A phenylalanine, set among leucines and isoleucines on a helical surface, marks the site on this target, an Imm63 family immunity protein from Clostridium. The binder is a 71-residue minibinder with two helices. Structures and effects on binding all come from computation, and none has been measured.

Target: MKKSAYHYVISEKRQEIKHQVTKNLDELLYSTFKYITFEMACDYEVRNRMEGQDFRRLLFNKQLELINLISEEFSLLLKTEIEVILKKYPFKD

Starting binder: NKKKRRKFFRKFMRKRFKEFKEKLKKLLEANKKNKKDDDDDDEDSFEEMEFIILLLKILAEDFRDMLKDLL

The two are predicted to dock like this:
């Protein structure tokens, strides 16, 4: 009946939402610490800027150092994201 | 000894992160079981998510403070 199919579809949506919340915890944690370490790395880079060098070299290296102290898995994820960025926008020094 | 302090600090930080992640995971699983017993409480789910996000912000600030000593 239409009502039975509707309740079944709603039940499947709730199960998928619960799965996404569990899966999203890792995503929430990664996004949070990526943001924190990025802000800290930016502050470090501005204070330690090296003339004649692409500023992203110091920035990315420091961010990777900081996030590695938290999680090796997050460090690998960030490294992959940085590699994608550099393929599209290579260092300019 | 500086190398030994860095390895200990990293091990300490990763242990705290793992413990916090497990606590959050257990809270999410416990909330899921309680919700099945209550019929019309979708708004309680949003309040629990806001609480989890607040705890995440507090943890993130604690880690930022600990990391400041390295810079």
């Amino acid at each position: 009946m239409k009502k039975s199919a509707y309740h079944y579809v709603i039940s499947e949506k709730r199960q998928e939402i619960k799965h996404q919340v569990t899966k999203n915890l890792d995503e929430l944690l990664y996004s949070t610490f990526k943001y924190i370490t990025f802000e800290m790395a930016c502050d470090y880079e501005v204070r330690n800027r090296m003339e004649g060098q692409d500023f992203r070299r110091l920035l990315f290296n420091k961010q990777l150092e900081l996030i590695n102290l938290i999680s090796e898995e997050f460090s690998l994820l960030l490294k992959t994201e940085i590699e994608v960025i550099l393929k599209k926008y290579p260092f300019k020094d | 000894n500086k190398k030994k302090r860095r390895k200990f600090f990293r091990k300490f930080m990763r242990k705290r992160f793992k413990e916090f992640k497990e606590k959050l995971k257990k809270l999410l699983e416990a909330n899921k079981k309680n919700k099945k017993d209550d019929d019309d409480d979708d708004e309680d789910s949003f309040e629990e998510m806001e609480f989890i996000i607040l705890l995440l912000k507090i943890l993130a600030e604690d880690f930022r403070d600990m990391l400041k000593d390295l810079l």

Each variant edits the baseline, the best binder so far.

## Variant 1: L28E

Problem: What does L28E do in the binder's first helix?

Solution: The modelled interaction gets weaker. Binder L28 rests against target V21 and L25, and with glutamate there the model cannot place the binder confidently. A charge probably suits these nonpolar neighbours poorly.

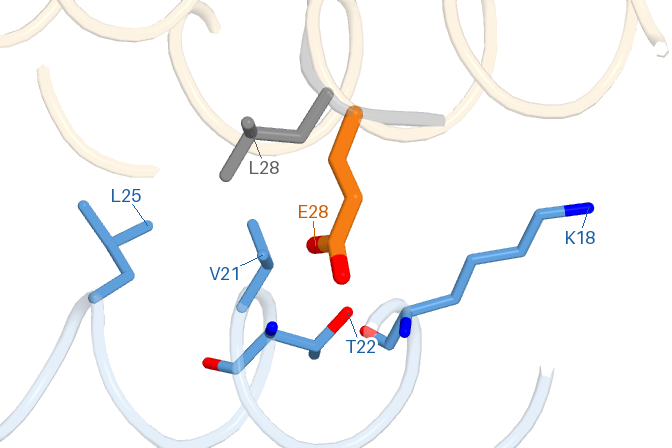
L28E laid onto the earlier pose near target K18, V21, T22 and L25, with the old side chain gray, the new one orange and target residues blue. Each close-up shows one of several predicted models, with close polar atoms joined by dashes; the text counts only contacts that most of the models share.

## Variant 2: L71G

Problem: How does L71G, at the binder's C-terminus, fare?

Solution: It is predicted to impair binding. The leucine lies against target M40, Y44 and K62, while the variant has no reliable pose. Glycine has no side chain to cover that patch, which may explain the loss.

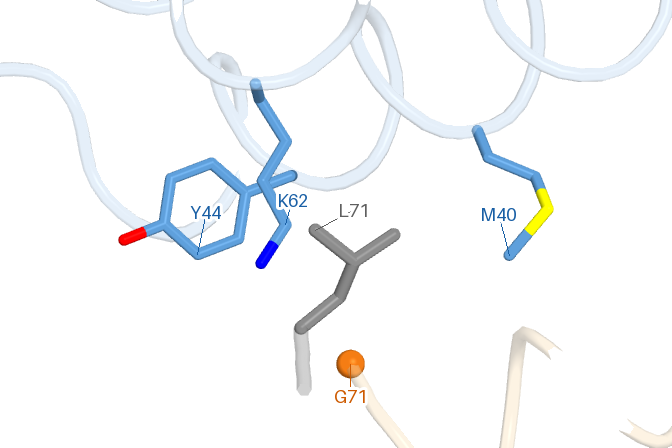
L71G with target M40, Y44 and K62.

## Variant 3: F17Y and K25Q

Problem: What follows from F17Y and K25Q, both in the first helix?

Solution: The variant outperforms in silico and becomes the baseline. Binder Y17 keeps the phenylalanine's contacts with target L29, F33, I70 and F74. Binder Q25 settles against target L25, which the lysine only grazed. The pose shifts, and binder F63 gains contact with target I70. Closer nonpolar packing may be the reason, but neither edit can be credited alone.

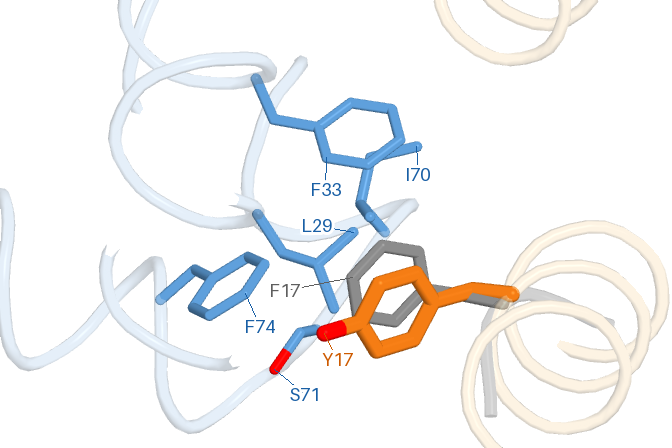
F17Y with target L29, F33, I70, S71 and F74.

## Variant 4: K21H, E48Q and F63Y

Problem: What happens with K21H in the first helix and E48Q and F63Y in the second?

Solution: The modelled interaction gets much weaker, and no dependable pose emerges. In the baseline, binder K21 forms a salt bridge with target D26 and leans on L29, binder F63 meets target F33 and I70, and binder E48 has no steady partner. Histidine, shorter and mostly neutral, could lose the bridge, and tyrosine could bring a hydroxyl into a nonpolar spot. These effects cannot be separated.

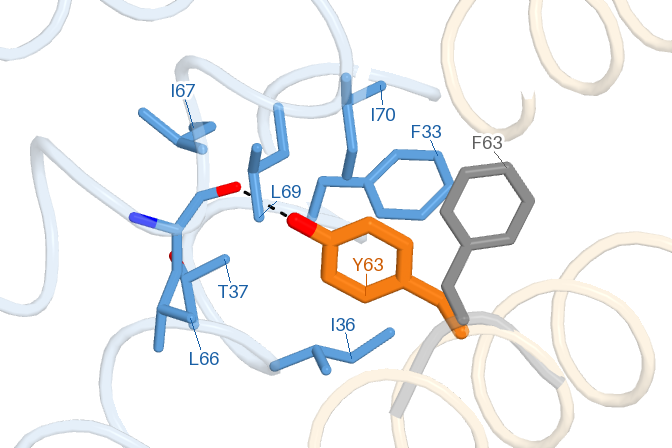
F63Y with surrounding target residues, including F33, I36, L66 and I70.

## Variant 5: M49F and F63I

Problem: How do M49F and F63I affect the second helix's fit?

Solution: By the model, the variant is far less likely to bind, and its placement is uncertain. Binder M49 has no lasting target contact, whereas binder F63 sits against target F33 and I70. Branched isoleucine may not replace a flat ring there, though M49F could also contribute.

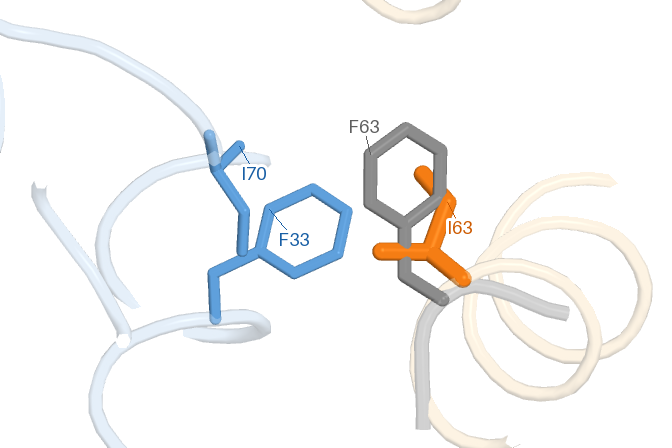
F63I with target F33 and I70.

## Variant 6: M13Q

Problem: What comes of M13Q in the first helix?

Solution: It is predicted to impair binding severely. Binder M13 only brushes target L69 and I70, yet glutamine leaves the model without a convincing pose. A polar amide may be unwelcome beside those side chains, but such light contacts do not explain so large a loss.

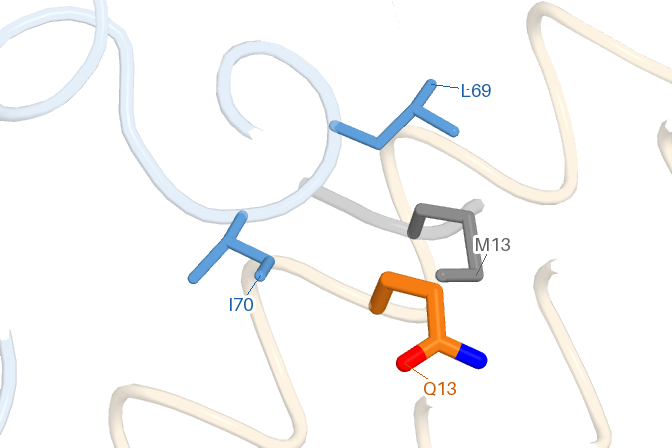
M13Q with target L69 and I70.

## Variant 7: R6Y

Problem: What does R6Y do near the start of the first helix?

Solution: The modelled interaction gets stronger, and the edit is kept. Binder R6 forms a salt bridge with target E65. The tyrosine instead lies on target L69, in a shifted pose. Covering that leucine appears to be worth more than an ion pair competing with water.

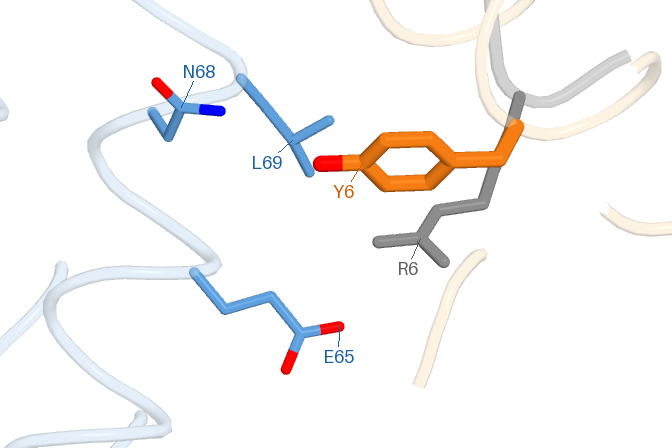
R6Y with target E65, N68 and L69.

## Variant 8: R14N, Y17F and K68E

Problem: How do R14N and Y17F in the first helix combine with K68E in the second?

Solution: The variant underperforms badly in silico, with no trustworthy pose. Binder R14 hydrogen-bonds to the backbone and side chain of target N68 and touches I70 and E72, a reach that asparagine may lack. Y17F restores the original ring against target L29, F33, I70 and F74, and binder K68 only skims target M40. No single edit can be blamed.

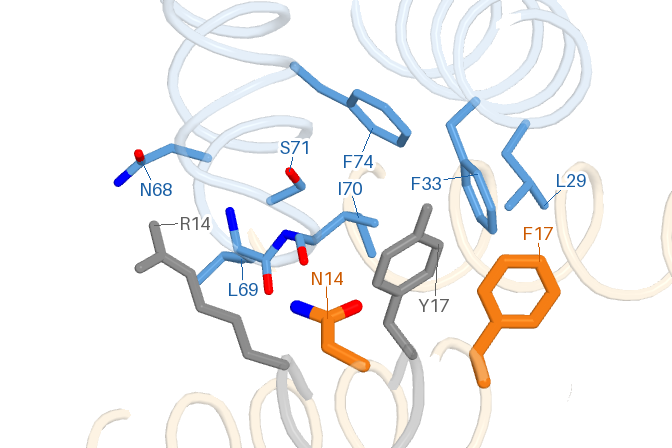
Y17F and R14N laid onto the earlier pose, with target residues including L29, F33, N68, I70 and F74.

## Variant 9: R10L

Problem: What is the effect of R10L in the first helix?

Solution: By the model, binding becomes less likely. Both side chains rest on target L69. Binder M13 gains contact with that leucine too, while binder R14 loses target I70. The contacts offer no clear cause, but added hydrophobicity is evidently not enough here.

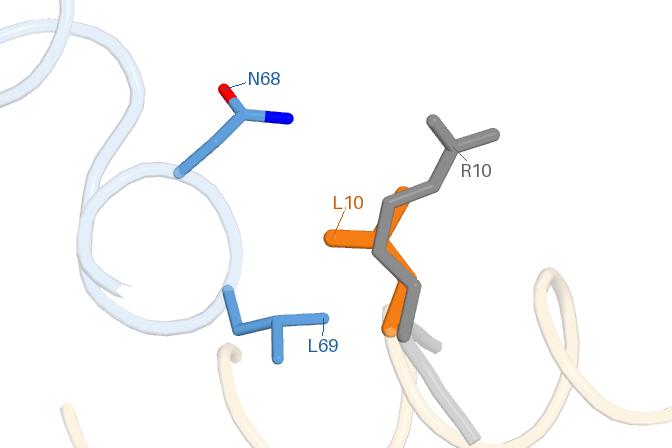
R10L with target N68 and L69.

## Variant 10: K21V, S45H and R64E

Problem: What results from K21V in the first helix with S45H and R64E in the second?

Solution: The modelled interaction weakens sharply, and the pose is unresolved. Valine cannot make binder K21's salt bridge to target D26. Binder R64 lies along target I36 and M40 and pairs with E39, which glutamate would probably repel. Binder S45 hardly reaches target V21. Losing both ion pairs is a plausible cause, though no edit is isolated.

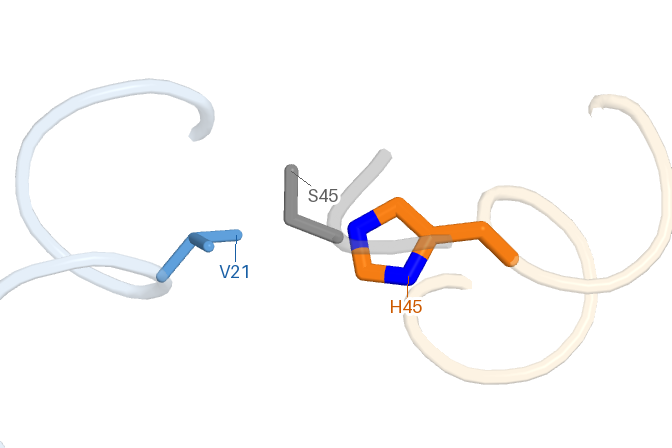
S45H laid onto the earlier pose, with target V21.

## Variant 11: K36E

Problem: What does the charge reversal K36E do in the first helix?

Solution: Predicted binding is about the same, and the baseline stays. Binder K36 has no steady target contact, and the glutamate only grazes the target's R14. The position seems too peripheral for its charge to matter.

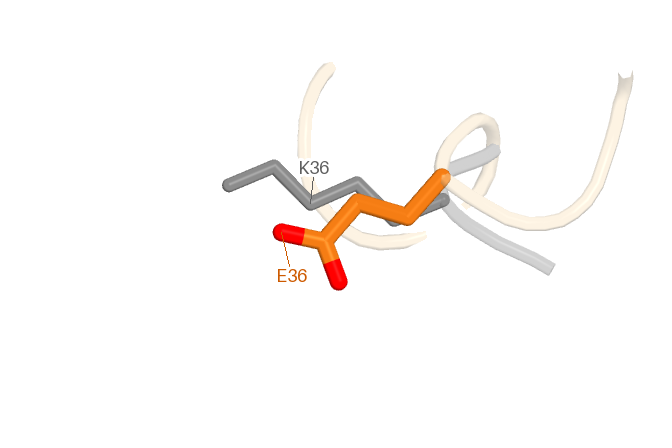
K36E with the old binder laid onto the new pose and no target residue close enough to draw.

## Variant 12: R14Q

Problem: How does R14Q fare by itself in the first helix?

Solution: It underperforms in silico. Glutamine keeps the hydrogen bond to the backbone of target N68 and the contact with I70, but loses arginine's bond to the N68 side chain and its contact with E72. Shorter reach and lost charge are likely reasons.

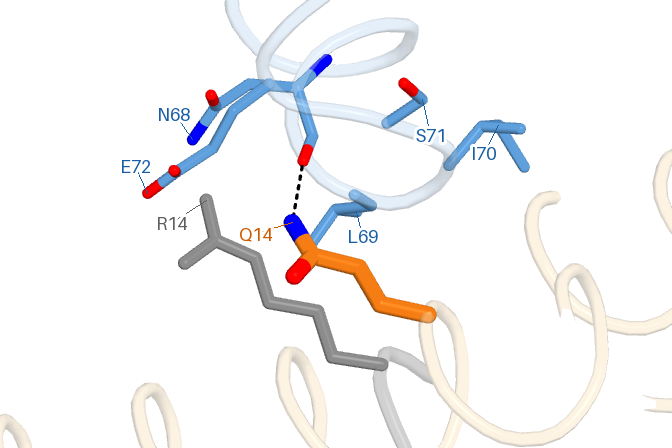
R14Q with target N68, L69, I70, S71 and E72.

## Variant 13: M13L, R14Q and D69P

Problem: What if R14Q comes with neighbouring M13L and with D69P in the binder's tail?

Solution: The combination is predicted to improve binding, and all three edits carry forward. Binder L13 sits firmly on target L69, which methionine only brushed. Binder Q14 makes the same reduced contacts as before, and neither aspartate nor proline at binder position 69 steadily touches the target. Binder L59 gains target F33 and binder L71 gains target Y44, while binder F20 loses target L29.

Since R14Q alone is unfavorable, the gain presumably depends on M13L, D69P or both. Leucine may fit the nonpolar patch better, and proline may restrain the tail.

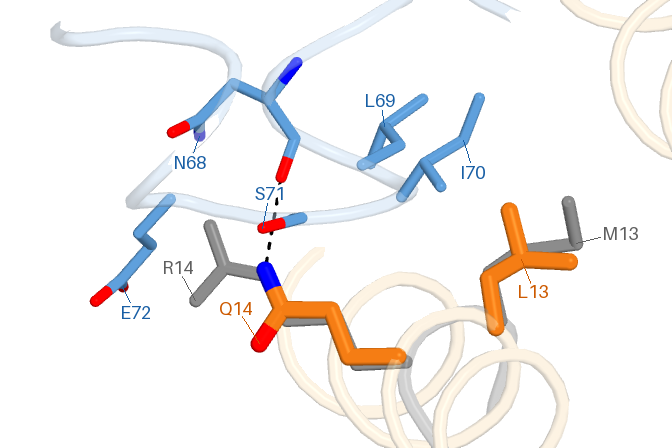
R14Q and M13L with target N68, L69, I70, S71 and E72.

## Variant 14: L70F

Problem: What does L70F do in the binder's tail?

Solution: The modelled interaction gets stronger, making this the baseline. Binder L70 scarcely touches target K62 and L69. The phenylalanine lies against target L69, and its backbone hydrogen-bonds to K62. Binder Y6 now contacts target E65 and hydrogen-bonds to its backbone and to N68, although binder L71 loses target K62. The larger ring may help both ends of the binder close around the target's L69.

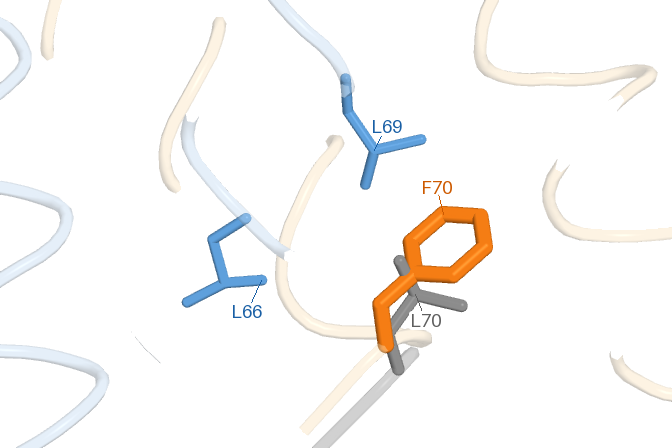
L70F with target L66 and L69.

## Variant 15: K2A, K32E and K68Q

Problem: What comes of K2A and K32E in the first helix with K68Q in the second?

Solution: The variant is less likely to bind, by the model. Binder position 2 has no steady contact either way, position 32 loses a faint touch on target V21, and position 68 still skims target M40. The pose shifts: binder L71 regains target K62, but binder Y6 loses its hold on target E65 and N68. That indirect loss may be the cause, though it cannot be traced to one edit.

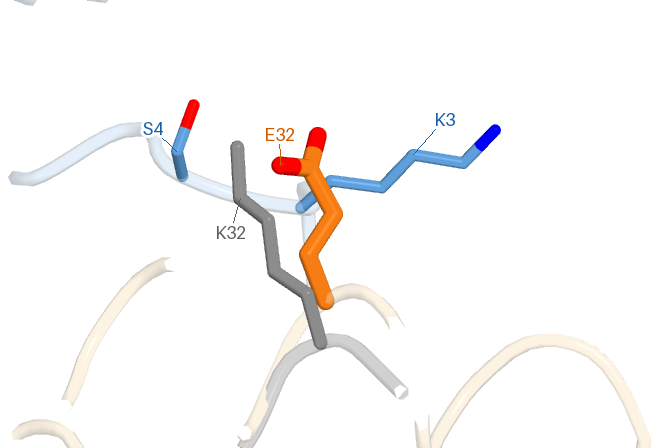
K32E with the old binder laid onto the new pose, beside target K3 and S4.

## Variant 16: R64K

Problem: What is the effect of R64K in the second helix?

Solution: The modelled interaction is essentially unchanged, so arginine stays. Lysine likewise runs along target I36 and M40 and forms the salt bridge with E39, as expected of another long, positive side chain.

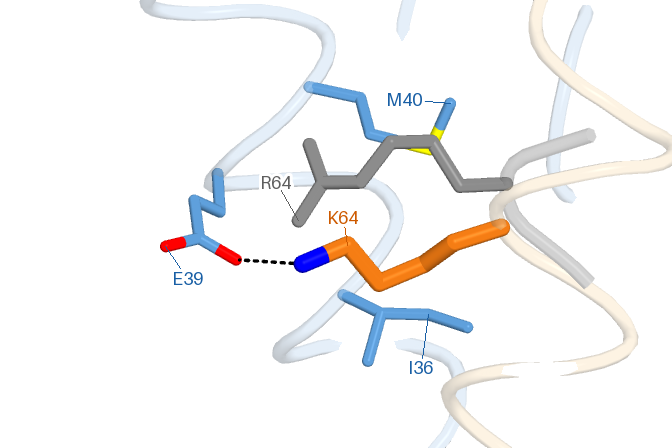
R64K with target I36, E39 and M40.

## Variant 17: R64Y

Problem: And what does R64Y do at the same position?

Solution: It performs about level with the baseline in silico and is not adopted. In a shifted pose, tyrosine keeps the contacts with target I36 and M40 but gives up the salt bridge to E39. That bridge appears dispensable when a ring covers the nonpolar surface.

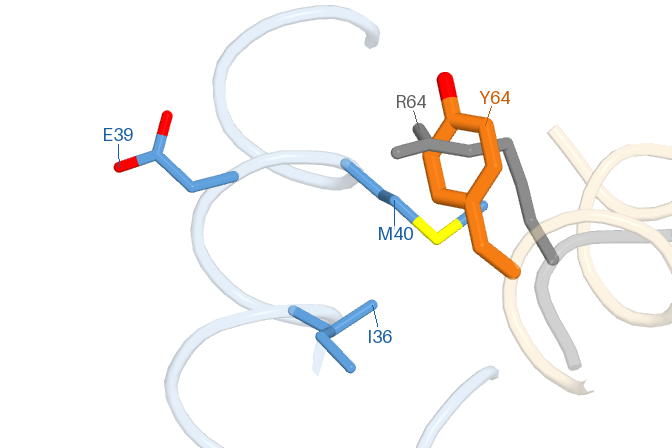
R64Y with target I36, E39 and M40.

## What the target wants

The best design is variant 14, carrying R6Y, M13L, R14Q, F17Y, K25Q, D69P and L70F. It has a confidently modelled interface and is predicted to bind far better than the starting binder.

Final binder: NKKKRYKFFRKFLQKRYKEFKEKLQKLLEANKKNKKDDDDDDEDSFEEMEFIILLLKILAEDFRDMLKPFL

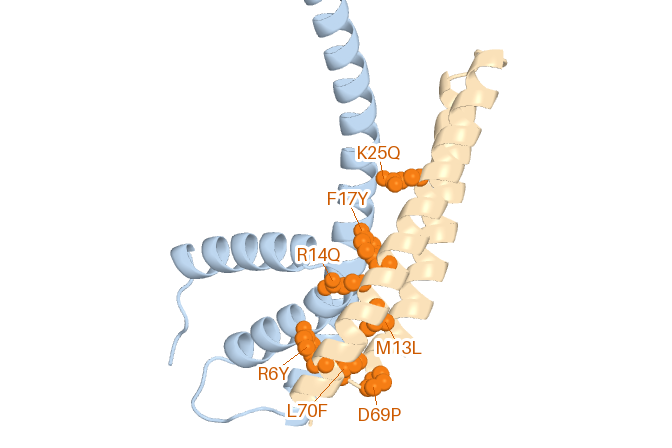
The final complex, with the target pale blue, the binder pale orange and side chains that differ from the start as orange spheres.

The predictions favor broad nonpolar coverage. Binder Y17 and F63 bring aromatic rings to target F33 and I70, alongside binder L56, L59 and A60 on the target surface running from L28 to I36. Target L69 is surrounded by binder Y6, R10, L13, L67 and F70, and the single edits that put rings at positions 6 and 70 both help in the model. Binder L71 supplies a nonpolar side chain for target M40 and Y44.

Around this core, the favored design keeps binder K21 paired with target D26, although that pair is never tested alone. Binder position 14 suits a long hydrogen-bond donor reaching target N68, with arginine preferred to glutamine in the direct comparison. Binder position 64 accepts arginine, lysine or tyrosine over target I36 and M40.

The predictions argue against glutamate at binder position 28, glutamine at 13, leucine at 10 and glycine at 71. Replacing binder F63 or K21, or putting glutamate at position 64, also calls for caution, though that evidence comes only from combined edits.